The target is TsaB, the bacterial tRNA (adenosine(37)-N6)-threonylcarbamoyltransferase complex dimerization subunit type 1.

Target sequence: MLVLALDTALDRTAVAVTDGRRISAVRTETMDRGHAERLFPLVAAALAEAGAEMADIERIVVTTGPGSFTGIRVAIAAARGLALACGRPVVGVDTLVALAGSLPERPDGPVLAAIDARRGEIYAGLYDPSGVVIEPPFVADAEAVLLRIGDRAAAIVGSGAPILAHQAAITGRRAPPVYPLDGPDPLVLARLGAAAPAPDRPPTPLYLRAPDAKPQVPDAGLLR

Starting minibinder: MSEERKRQVIEFLRVMLDHLPLDEETVEALEKMIEEVERREDLTEEEGKKIAKKALKLVMKNL

The two are predicted to dock like this:
Amino acid sequence: MLVLALDTALDRTAVAVTDGRRISAVRTETMDRGHAERLFPLVAAALAEAGAEMADIERIVVTTGPGSFTGIRVAIAAARGLALACGRPVVGVDTLVALAGSLPERPDGPVLAAIDARRGEIYAGLYDPSGVVIEPPFVADAEAVLLRIGDRAAAIVGSGAPILAHQAAITGRRAPPVYPLDGPDPLVLARLGAAAPAPDRPPTPLYLRAPDAKPQVPDAGLLR
Amino acid sequence: MSEERKRQVIEFLRVMLDHLPLDEETVEALEKMIEEVERREDLTEEEGKKIAKKALKLVMKNL
């Protein structure tokens, strides 16, 4: 299955065109803004490297967040429009799930995916090695993340990983191995989307916000 | 074509129009396509797909 994967959720624009076998065309650019301006040129470059055209794409995969509000909306709108233009399905993948799957080696236990959300907060989620959710996405400061997760993580991955490791050190906690990836591997994103069930609805953004009346675990015990 | 599909087409065209450094001819073509999708109540699903595909081809040639 030839897949086009798009990620603009974080401080990069990442594109992959891959069949999970011989074709692995990847384009990644670091940026703090201008994701929309770079997305289509990077898609064009990845297609050219793959020796493919948009008509050859069988599935489009896009990150849905958490991450940059504007970046997430850009990638989702582009992915849905490309899928429409080509008559192909589009699959959304949680940014934290994709990040947890981007480790160079599969850990022997749960993975804490952590994104620096700025302003002293971290987007976090805990996943088993196969990507099944143990702790659904939440936002909290570094101390609150460590208290909530405890010693369950076998690895910490993402831009939030060094922040959590620092907090653990100054508070006398052990930290598991830290992988300070700036974003999910677009080949992993493509693999996750290729393996997903055929979607029956379009992808929608996942927004985590500290000032929102975000469900607290005790008061939202029925959901999350 | 459903209203949700119309929004998807317009949103896609807007992402390209509002963010890419397109020449005047391409800008005018995309603006006309948006007006057509907004104006016409008789657009079929296939016509909407053709508009999106045509817009994509036009833009990608300029990249």

Every structure and binding outcome here is a computer prediction, and none has been measured.

If we introduce E11D into the starting binder, does predicted binding go down? No, it goes up. E11, in the binder's first helix, only grazes target A77, whereas D11 rests against target L222. Binder Q8 also gains contact with target L84. The charge is unchanged, so the benefit may come from a shorter side chain fitting better beside the target's C-terminal loop. This variant becomes the parent.

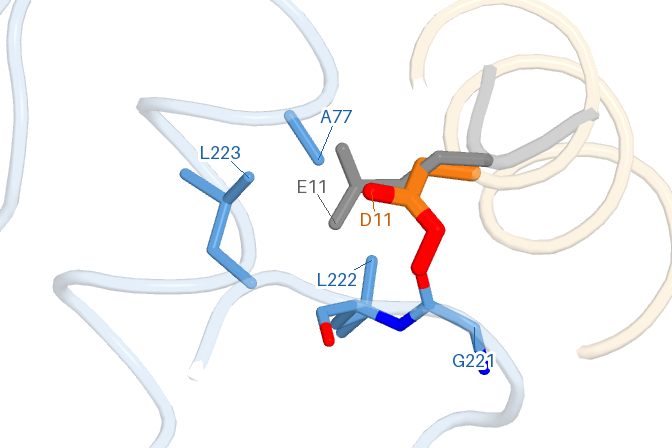
E11D, with the old side chain in gray, the new one in orange, and target A77, G221, L222 and L223 in blue. Here and below, any dashes link polar atoms that lie close in one sampled model; the text counts only contacts that most of the models share.

What is the expected affinity change for the Q8T variant? An increase. Q8, a turn earlier in the same helix, hydrogen-bonds to the backbone of target R80 and lies against R80 and L84. T8 touches both as well and also hydrogen-bonds to R80. Elsewhere, binder E4, F12 and K49 pick up target P202, A78 and A85 respectively, while binder R5 lets go of L84. Threonine offers a polar group on a compact frame, which may let the helix settle more snugly. Q8T joins E11D in the parent.

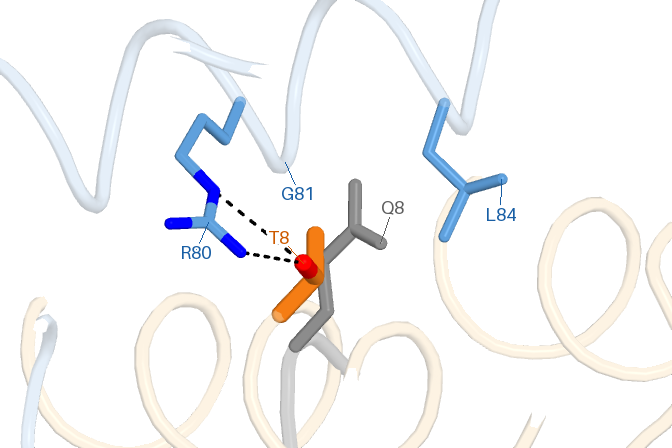
Q8T beside target R80, G81 and L84.

Does F12L undermine the parent's modelled grip on the target? Yes, severely. The ring of binder F12 sits among target F40, A78, G81 and L82, a hydrophobic patch where the small alanine and glycine leave room for a bulky guest. L12 keeps only G81. Leucine is hydrophobic too, but apparently cannot span the patch, so F12 stays.

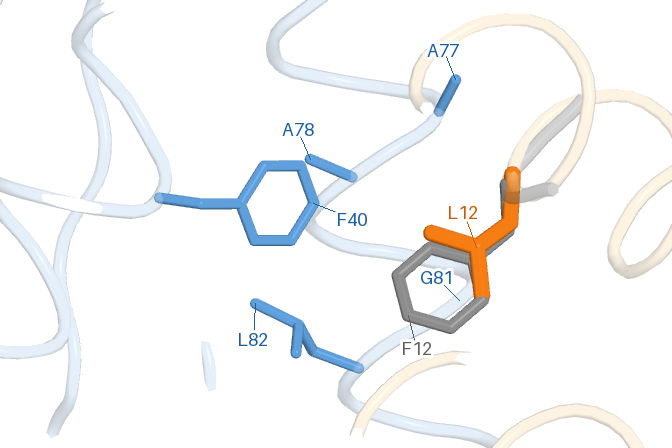
F12L among target F40, A77, A78, G81 and L82.

How does predicted binding shift, if at all, with R7K? It doesn't shift appreciably. R7, in the first helix, merely brushes the target's tail from G221 to R224, and K7 makes no lasting contact. There seems to be little to lose in this swap of positive residues, and the parent is unchanged.

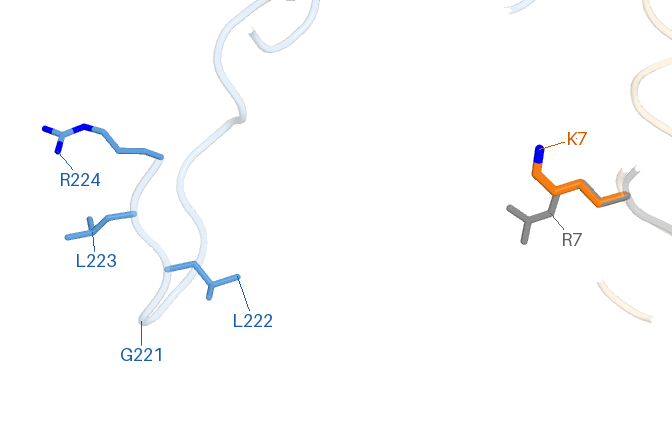
R7K near target G221, L222, L223 and R224.

True or false: the F12M variant and the parent are predicted to bind about equally? False; the variant is far worse. Like leucine, methionine holds on to target G81 but loses F40, A78 and L82. Even a long, flexible hydrophobic chain is no substitute, which suggests that the site needs the breadth of a ring. The parent keeps F12.

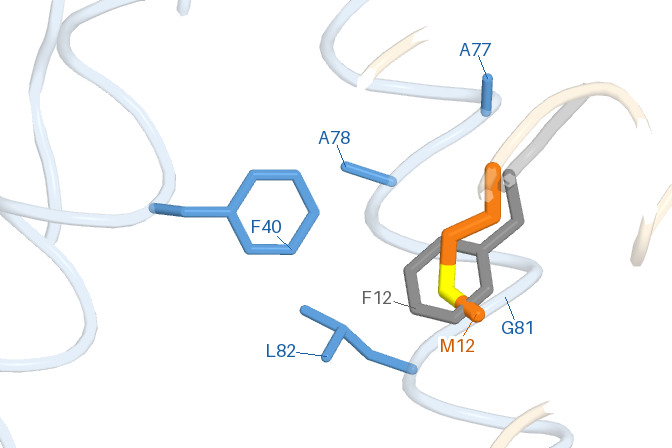
F12M among target F40, A77, A78, G81 and L82.

If we put in L20R, does computed binding drop? No, it holds steady. L20, in the loop after the binder's first helix, leans on target E37 and F40. R20 gives up F40 but stays against E37, forming a backbone-to-backbone hydrogen bond rather than the salt bridge the charges might suggest.

The surrounding contacts shuffle too. Binder D18, L56 and L63 gain target A36, M54 and A44 respectively, while binder H19 loses A36 and E37, and binder E4 loses P202. The gains and losses may simply cancel, and the mutation is not kept.

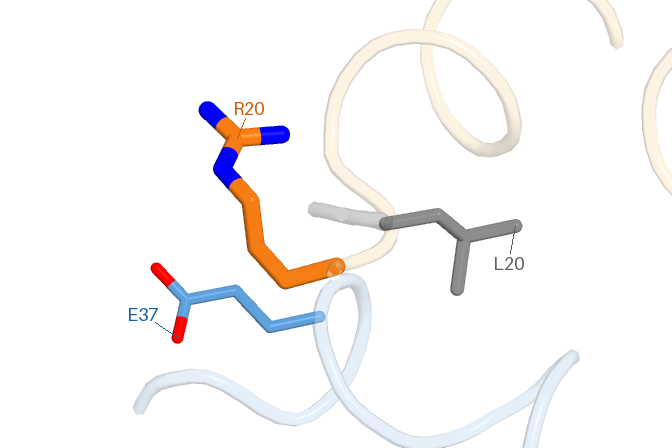
L20R beside target E37, with the old binder laid onto the new pose.

What affinity change should we expect from R7A? None to speak of. Alanine loses the arginine's glancing contact with the target's tail and removes its charge as well. Together with R7K, this suggests that the side chain contributes little, and the parent stays as it is.

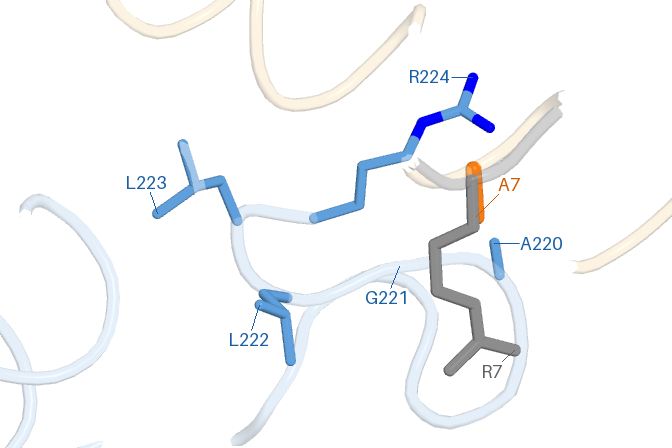
R7A near target A220, G221, L222, L223 and R224.

Does R5D erode the parent's predicted binding? No, the variant keeps pace. Near the start of the first helix, R5 and D5 alike only skim target L84, though binder A52 loses its contact with that leucine. Tolerance of a charge reversal fits a position at the rim of the interface. R5D is left behind.

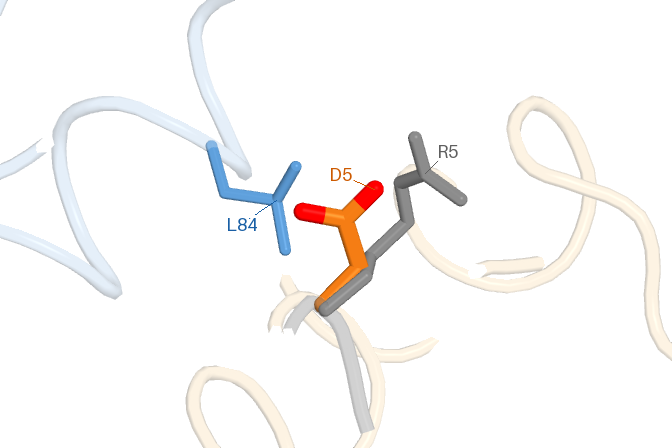
R5D beside target L84.

Which way, if any, does modelled binding move with H19Y+L20V? It moves upward. At the end of the binder's first helix, H19 touches target A36 and E37. The larger Y19 keeps both and extends to the hydrophobic V74. Next door, V20 retains the leucine's contact with target F40 but drops E37.

Binder V15 also gains target L222 and binder L56 gains M54, although binder R7 now sits close to the like-charged target R224. Broader hydrophobic packing is a plausible reason for the improvement, but neither mutation is tested alone, so the credit belongs to the pair. Both enter the parent.

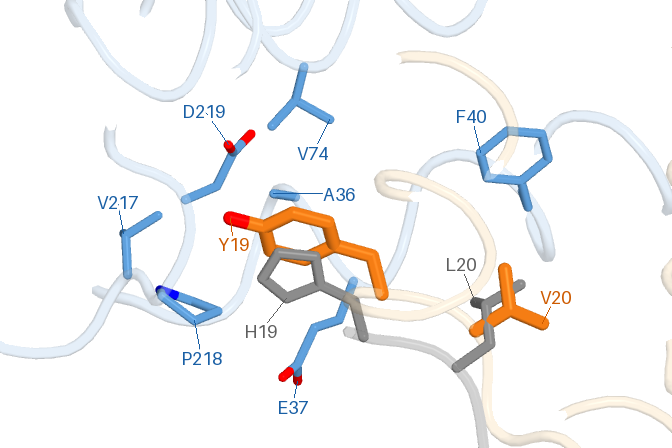
H19Y+L20V with target A36, E37, F40, V74 and V217 to D219.

True or false: R7E+K49R is expected to bind about as well as this new parent? True. E7 removes the positive charge near target R224 but finds no stable partner. In the binder's third helix, K49 lies across target L84, A85 and G87, and R49 keeps the first two. Relief of the repulsion could be offset by lost packing, or both could be minor. The pair is not adopted.

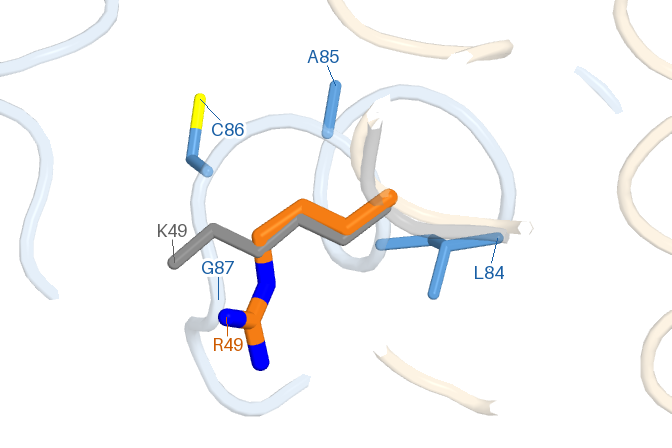
The K49R mutation of this pair beside target L84, A85, C86 and G87.

If we make K49R alone, does predicted binding fall? No, it stays level. This time R49 touches only target A85, binder K53 loses its own contact with A85, and binder R7 no longer sits close to target R224. The lysine's wider contact at this helix end appears dispensable, but arginine offers no advantage, so K49 remains.

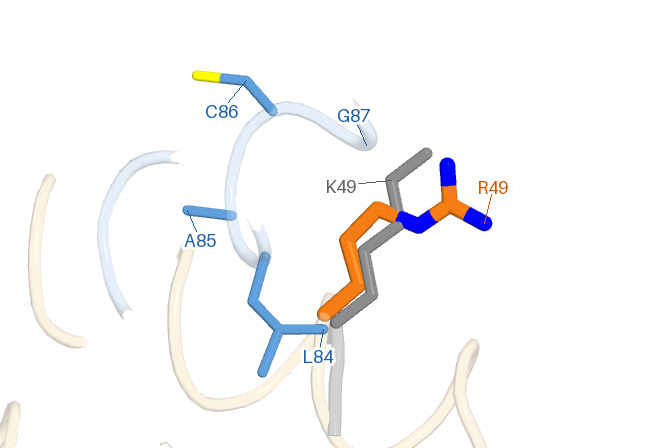
K49R alone beside target L84, A85, C86 and G87.

What does D18N do to the expected affinity? Very little. D18, late in the first helix, rests against target P218, while the similarly sized but neutral N18 has no persistent contact. Neither the charge nor the touch on the proline seems to matter much, and the parent carries on unchanged.

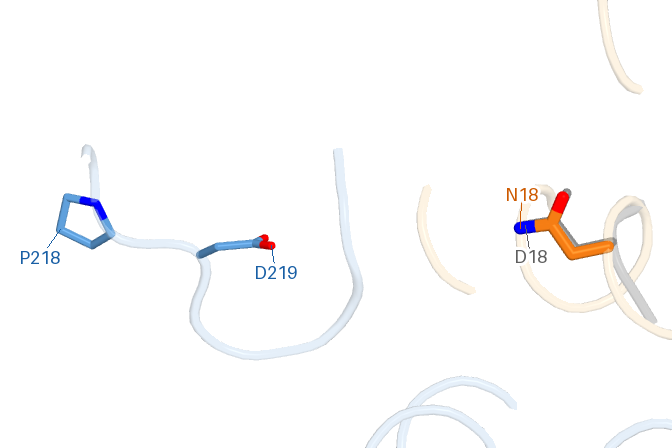
D18N near target P218 and D219.

Does K49N weaken the parent's computed hold on the target? No, it is about as strong. The short asparagine only grazes target L84 and A85, and no longer reaches G87. Binder R5 and T8 gain contact with L84 as binder A52 loses it. Position 49 evidently needs neither length nor positive charge, though the mutation earns no place in the parent.

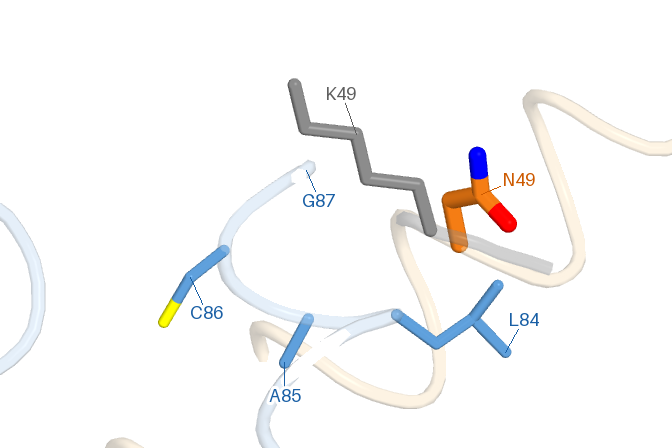
K49N beside target L84, A85, C86 and G87.

Is there any shift in predicted binding with G48A? Nothing notable. G48, in the third helix, hardly reaches target L84, and alanine's methyl group makes that a real contact. Binder R7 also loses its proximity to target R224. Both changes look helpful, and alanine generally suits helices, so the contacts do not explain the flat result. G48 stays.

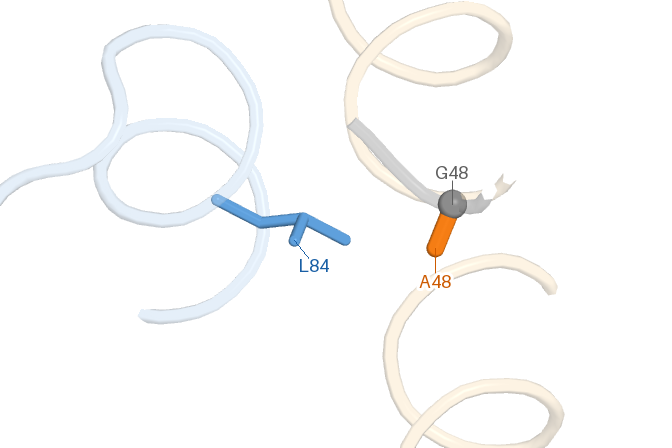
G48A beside target L84.

True or false: R7E+E38K and the parent have about the same modelled affinity? True. E7 trades the like-charge pairing with target R224 for a hydrogen bond to the backbone of target G221, while binder V15 loses target L222. Position 38, in the binder's second helix, has no regular target contact as either glutamate or lysine. A new hydrogen bond to a probably mobile tail may be worth little, and neither mutation is kept.

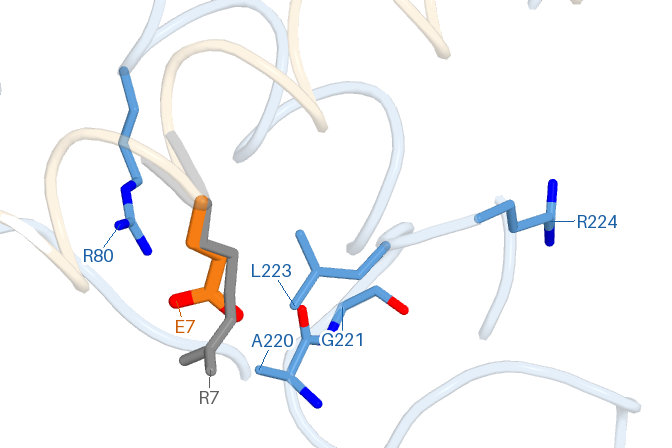
The R7E mutation of this pair with target R80, A220, G221, L223 and R224.

If we introduce E4Y, does predicted binding go down? No, it holds. E4, at the start of the first helix, forms a salt bridge with target R80 and touches P202. Y4 keeps only the proline contact, and binder R7 is again no longer close to target R224. The salt bridge appears expendable, perhaps because water competes for it or because a ring against proline compensates. The parent keeps E4.

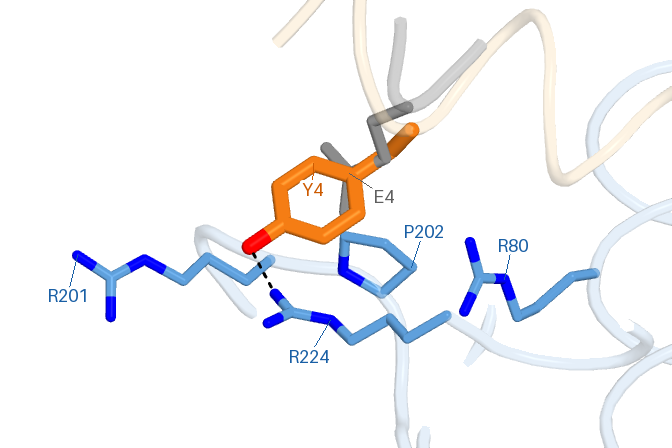
E4Y with target R80, R201, P202 and R224.

The best design overall carries Q8T+E11D+H19Y+L20V. It is predicted to bind far better than the starting binder, with a confidently modelled interface.

Final sequence: MSEERKRTVIDFLRVMLDYVPLDEETVEALEKMIEEVERREDLTEEEGKKIAKKALKLVMKNL

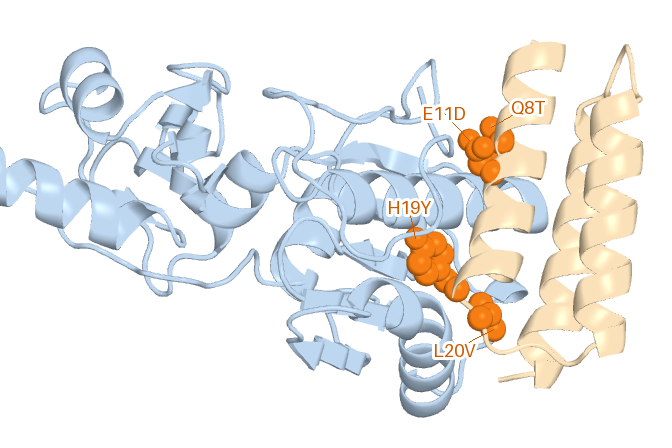
The final complex, with the target in pale blue, the binder in pale orange, and side chains that differ from the start as orange spheres.

For this target, the predictions favor above all a phenylalanine at binder position 12, spanning target F40, A78, G81 and L82. Around it they favor compact polar residues: threonine at 8 to hydrogen-bond with target R80, and aspartate at 11 against target L222. They also favor tyrosine at 19 together with valine at 20, covering target A36, E37, V74 and F40. Binder V15, M16, A52, L56, M60 and L63 complete the hydrophobic face, though no variant tests them.

The main thing to avoid is trading the ring at 12 for leucine or methionine. Binder positions 4, 5, 7, 18, 38, 48 and 49 tolerate the mutations tried without a predicted gain, so adjusting charges around the edges looks less rewarding than fitting side chains closely to the target's hydrophobic surface.